# Side-chain replacements in a nanobody against a Phenylobacterium GFA family protein

The starting design is a 125-residue nanobody (VHH) that meets its target, a GFA family protein from Phenylobacterium, with all three CDR loops and part of its framework. All structures and binding effects described here are computed predictions, not laboratory measurements.

Target sequence: MLYRGGCKCGAVAFEVEGEIGEVIDCNCSVCKPKGYLHWFVPEAQVRMIRRPAELGEFTFNKHALRHRFCTTCGVSPFVEGPGTVAVNARCLEGVDPGALTVKPFDGASL

Starting design: QVQLVESGGGSVQAGGSLRLSCAASGSIFKIIAMGWFRQAPGKEREGVAALMRVIGRTYYANSVKGRFTVSLDNAKNTVYLQMNSLKPEDTALYYCAAATVTSRSGSFSEWPNYWGQGTQVTVSA

Numbering is sequential along each chain, and residues belong to the binder unless assigned to the target. In CDR1, Phe29 lies against target Phe40, Val41, Pro42 and Thr84. Ile32, Val54 of CDR2 and Val101 of CDR3 also gather around target Phe40. The CDR2 backbone hydrogen-bonds to target Asn61, Leu65 and His67, and framework residues Leu72 and Asn74 bond to target His63. Met52, Arg57, Tyr59 and Trp111 contact the target's terminal Leu110.

## Step 1

With Ile28 to Thr, Phe29 to Tyr and Ile55 to Asp in place, the binder is predicted to outperform the starting design and becomes the incumbent, the design to beat. Tyr29 keeps the contacts of phenylalanine, Asp55 rests against target Cys28 and Phe60 as isoleucine did, and position 28 remains without a stable partner. Ala75 gains target Pro82 while Arg57 loses target Leu110. These small differences do not explain the gain.

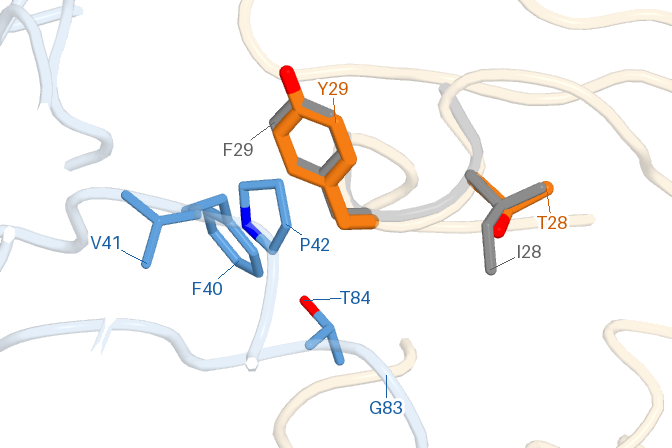
Phe29 to Tyr and Ile28 to Thr (old side chains gray, new orange), with target Phe40, Pro42 and Thr84 in blue. Throughout, dashed lines are the polar contacts of just the one model drawn; the discussion ignores those that don't recur across predictions.

## Step 2

Replacing Ile32 with Val, Arg53 with Gln and Ser105 with Tyr sharply lowers predicted affinity, so the incumbent stays. Ile32 had contacted target Phe40 and Phe105, and the Arg53 backbone had paired with that of target Leu65. The variant cannot be placed reliably, which leaves the cause open.

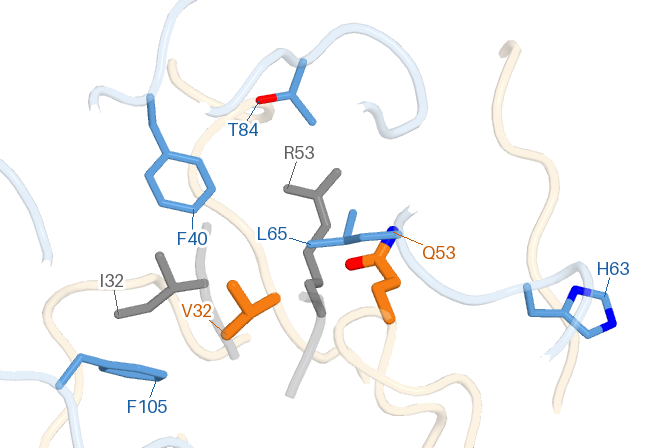
Arg53 to Gln and Ile32 to Val, with target Phe40, Leu65 and Phe105.

## Step 3

All told, the variant with Ile32 to Val and Ser103 to Arg is predicted to bind more weakly and is dropped. Val32 retains target Phe40 and Phe105 and adds Ile24, while Arg103 only grazes target Glu19 and Gly21. The hydrogen bond to target Thr84 passes from Tyr29 to Arg53, and Thr102 gains a backbone bond to target Glu22. The contacts offer no clear reason for the decline.

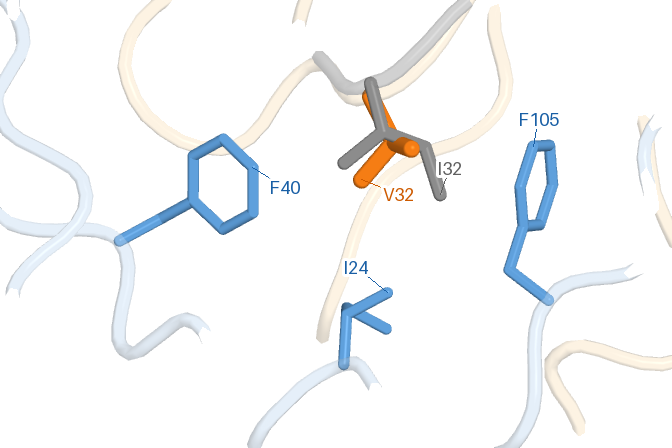
Ile32 to Val, with target Ile24, Phe40 and Phe105.

## Step 4

Modeled here are Tyr29 to Ser, Tyr59 to Pro and Val101 to Gly, which appear to impair binding severely and are discarded. No dependable complex emerges. Serine and glycine remove nonpolar bulk beside target Phe40, and proline removes the ring that met target Leu110 while constraining the backbone. Any of these could contribute.

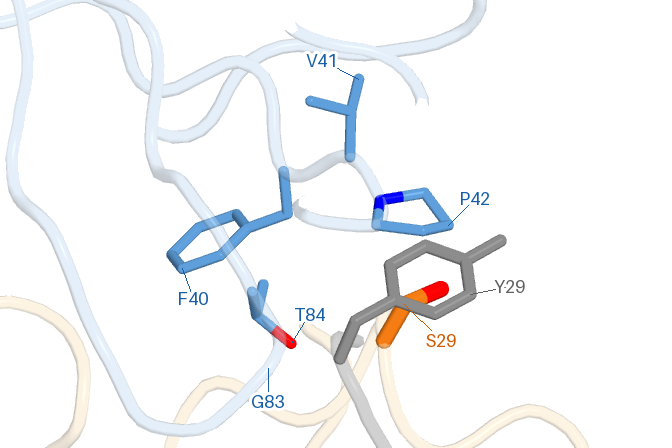
Tyr29 to Ser, with target Phe40, Pro42 and Thr84.

## Step 5

Relative to the incumbent, Arg53 to Glu and Arg57 to Ile make a far poorer predicted binder, and neither is kept. In the incumbent, Arg57 touches target Cys28 and hydrogen-bonds to the target Gly107 backbone, which an isoleucine side chain cannot do. CDR2 also becomes much more negative. With the variant's placement uncertain, both explanations are conjecture.

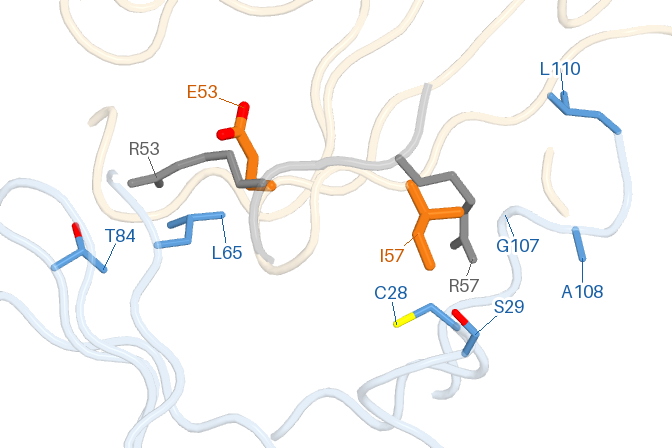
Arg57 to Ile and Arg53 to Glu, with target Cys28, Leu65 and Gly107.

## Step 6

With Tyr29 to Phe, Val54 to Ile and Ser105 to Ala in place, predicted binding stays about level, and the incumbent stands. The larger Ile54 reaches target Cys26 and His38 as well as Phe40. However, the binder shifts, position 29 loses its backbone bond to target Thr84, and Tyr59 leaves target Leu110. Ala105 makes only glancing contact. Gains and losses may cancel.

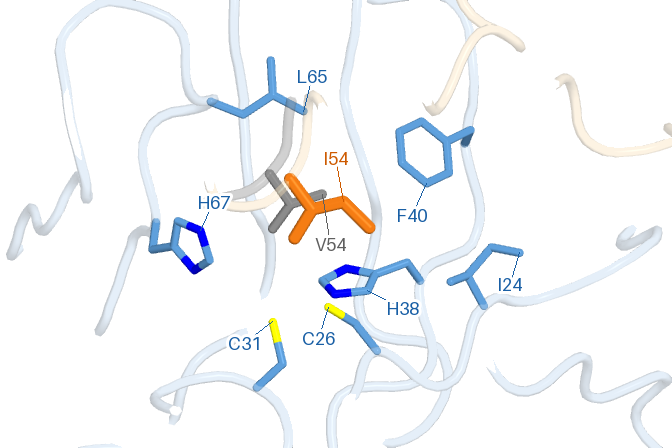
Val54 to Ile, with target Cys26, His38 and Phe40.

## Step 7

Carrying Arg53 to Ser, Asp55 to Gly and Tyr59 to Phe, the binder is expected to fall far short of the incumbent and is set aside. Its position on the target is unresolved. Glycine removes the side chain that met target Cys28 and Phe60 and may loosen CDR2, but its effect cannot be separated from the other replacements.

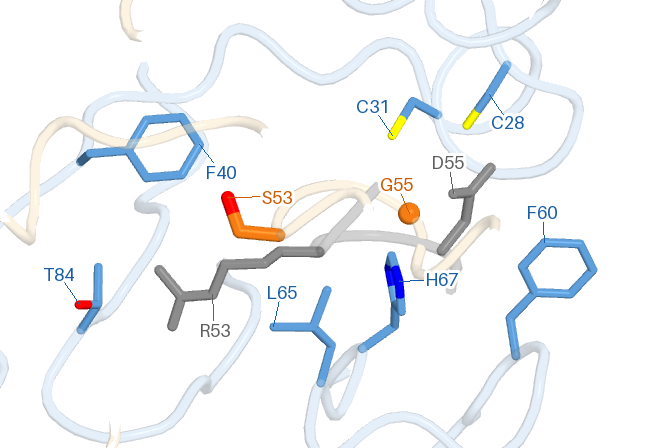
Asp55 to Gly and Arg53 to Ser, with target Cys28, Phe60 and Leu65.

## Step 8

Together, Arg53 to Trp and Thr58 to Asn greatly lower computed affinity and are rejected. Trp53 preserves the backbone bond to target Leu65 and also leans on that residue, while position 58 stays out of steady contact. Leu51 loses target His63 and Ala75 loses target Pro82. The bulky indole may disturb this edge of the interface more than new CDR3 bonds to target Lys103 can offset.

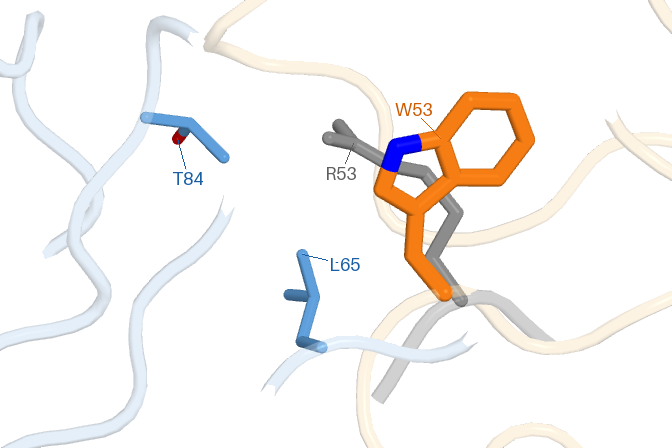
Arg53 to Trp, with target Leu65 and Thr84.

## Step 9

Overall, the variant with Leu51 to Pro and Trp111 to His is predicted to bind far more weakly and is not retained. Leu51 had contacted target His63, and Trp111 target Phe105 and Leu110. Proline could distort the strand leading into the CDR2 loop, although there is no trustworthy complex to confirm this.

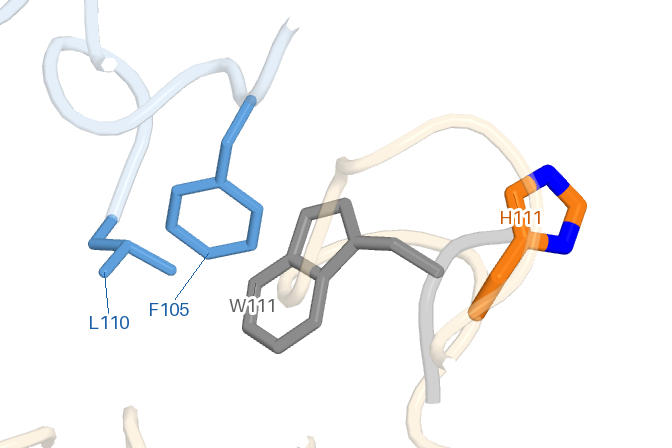
Trp111 to His, with target Phe105 and Leu110.

## Step 10

This step models Asp55 to Phe, Gly56 to Leu and Tyr59 to Ile, which appear to weaken binding drastically, leaving the incumbent unchanged. The variant finds no convincing fit. The Gly56 backbone had bonded to target Asn61, and because glycine permits turns that other residues resist, leucine may disrupt that geometry. Added bulk at 55 or the lost ring at 59 could also matter.

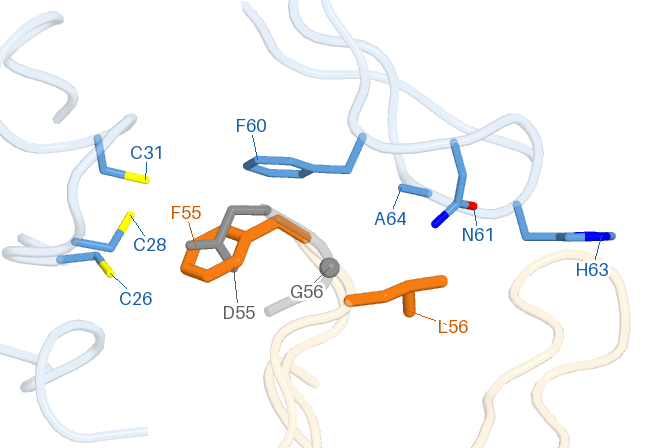
Asp55 to Phe and Gly56 to Leu, with target Cys28, Phe60 and Asn61.

## Step 11

Compared with the incumbent, Ile32 to Leu, Val54 to Leu and Trp111 to Arg make a better predicted binder, and all are carried forward. Leu54 keeps target Phe40 and the backbone bond to target His67, and extends to target Cys26, Cys31 and His38. Leu32 adds target Ile24, and Arg53 takes over from Tyr29 in bonding to target Thr84. Arg111 gives up the tryptophan's contacts, which thus seem dispensable. Leucine may fill the space around position 54 better than valine or isoleucine, though its contribution is not isolated.

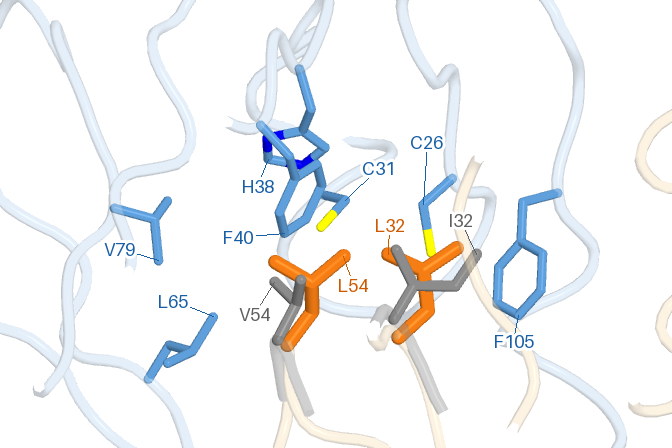
Val54 to Leu and Ile32 to Leu, with target Cys26, Cys31, His38, Phe40 and Phe105.

## Step 12

With Ser105 to Thr in place, predicted binding holds roughly level, so serine stays. Threonine's extra methyl group accompanies a contact with target Pro104, where the incumbent's serine has no steady partner. So small an addition in CDR3 apparently counts for little.

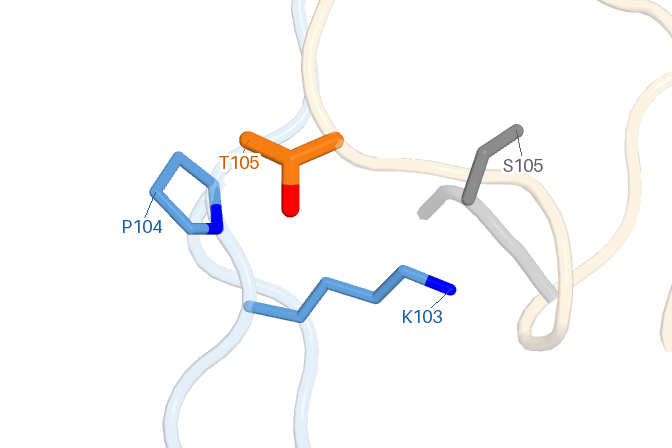
Ser105 to Thr, with the old binder overlaid on the new pose beside target Lys103 and Pro104.

## Step 13

With Thr102 to Asp alone, the binder is predicted to surpass the incumbent and succeeds it. Either residue only brushes target Lys103, but the carboxylate may attract that lysine without forming a close salt bridge. Elsewhere, Gly106 gains a backbone bond to target Asp106 and Met52 contacts target Leu110, suggesting a closer fit to the target's C-terminal stretch.

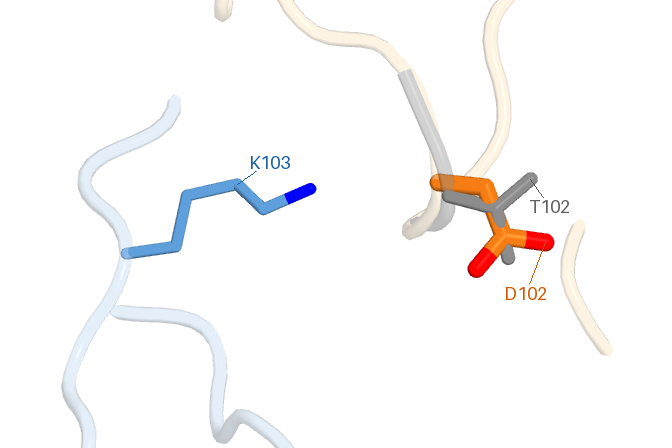
Thr102 to Asp, with target Lys103.

## Step 14

The combination of Tyr29 to Leu, Ala50 to Ile and Arg57 to Val steeply lowers predicted affinity and is dropped. Leu29 leaves target Phe40, Val41 and Pro42 for Pro82 and Gly83. Val57 loses the arginine's hydrogen bond to target Ala108, while Ile50 simply maintains contact with target Leu110. Asp55 gains bonds to target Ser29, but Arg53 no longer pairs with the target Leu65 backbone. Lost aromatic packing and a displaced CDR2 are both plausible causes.

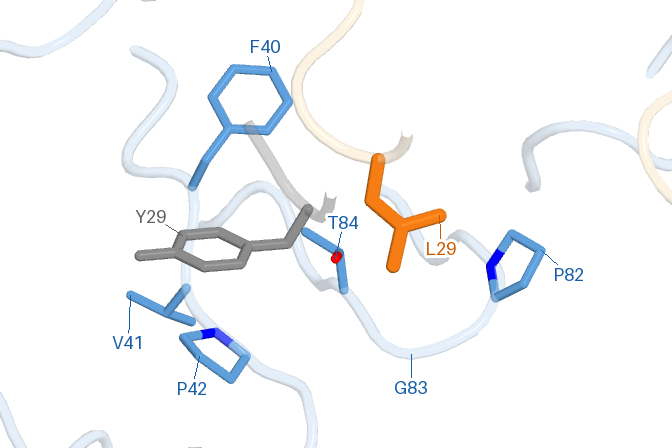
Tyr29 to Leu, with target Phe40, Pro42, Pro82 and Thr84.

## Step 15

All told, the variant with Leu54 to Arg, Asp55 to Tyr and Gly106 to His is expected to bind much more weakly, and the incumbent remains. No reliable arrangement is found. Arginine would bring a long, charged side chain into the largely nonpolar site beside target Cys26, Cys31 and Phe40, a likely penalty, though the other replacements may share the cost.

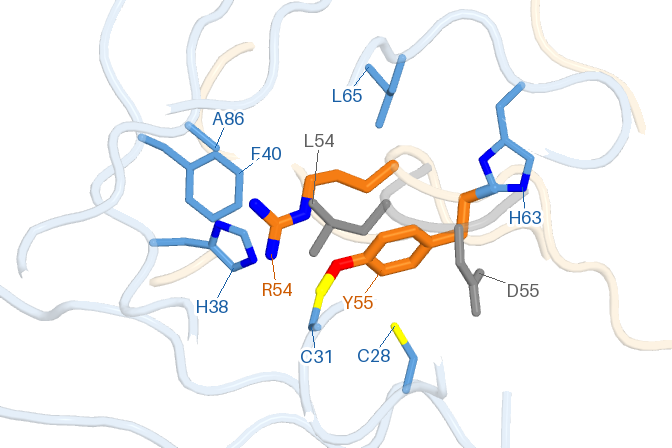
Leu54 to Arg and Asp55 to Tyr, with target Cys28, Cys31, His38 and Phe40.

## Step 16

Modeled here are Gly106 to Arg and Ser109 to Tyr, which appear to enhance binding and are both kept. Arg106 preserves the backbone bond to target Asp106 and lies against target Pro104. Where serine only skimmed the target's terminus, Tyr109 rests on target Leu110 and pairs with its backbone. Ser107 also bonds to target Leu110, and Tyr59 gains target Ala108. Together the replacements seem to secure the target's tail.

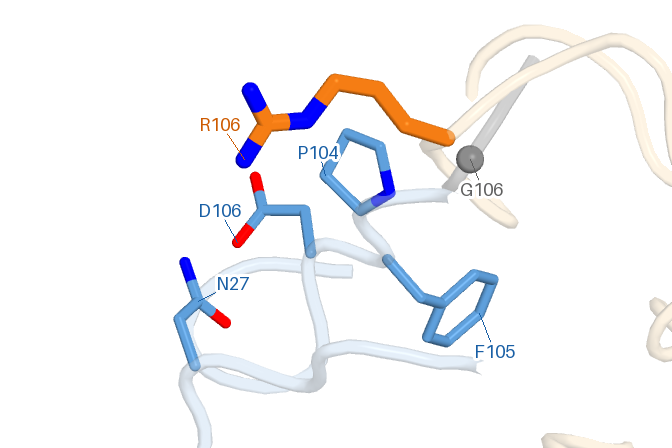
Gly106 to Arg, with target Pro104, Phe105 and Asp106.

## The final design and what the target favors

The best design combines steps 1, 11, 13 and 16 and is predicted to bind far better than the starting design.

Final design: QVQLVESGGGSVQAGGSLRLSCAASGSTYKILAMGWFRQAPGKEREGVAALMRLDGRTYYANSVKGRFTVSLDNAKNTVYLQMNSLKPEDTALYYCAAATVDSRSRSFYERPNYWGQGTQVTVSA

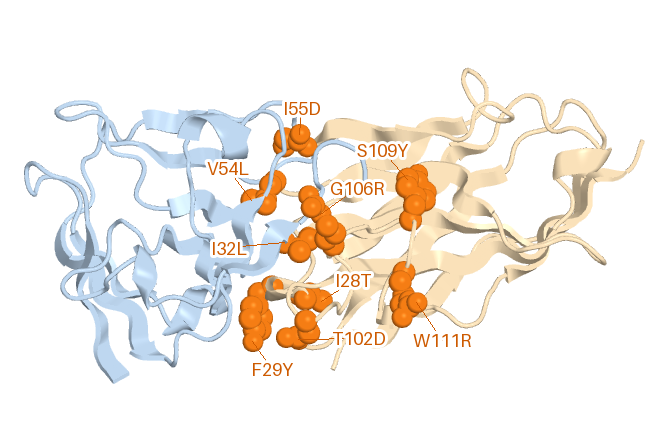
The final complex, with the target pale blue, the binder pale orange and side chains that differ from the start as orange spheres.

The predictions favor a hydrophobic cluster around target Phe40: an aromatic ring at binder position 29, leucines at 32 and 54, and valine at 101. They also favor a CDR2 that retains Leu51, Arg53 and Gly56, with backbone bonds to target Asn61, Leu65 and His67. Along the target's tail, they prefer an acidic residue at 102 near target Lys103, arginine at 106 against target Pro104, and tyrosines at 59 and 109 against target Leu110. Position 111 can lose its ring, and position 105 tolerates small side chains.

Predicted binding falls steeply in every variant that replaces Arg53, Arg57 or Tyr59, removes the ring at 29, puts a charge at 54 or introduces proline into CDR2. Each such replacement came with others, so these are cautions and not isolated effects.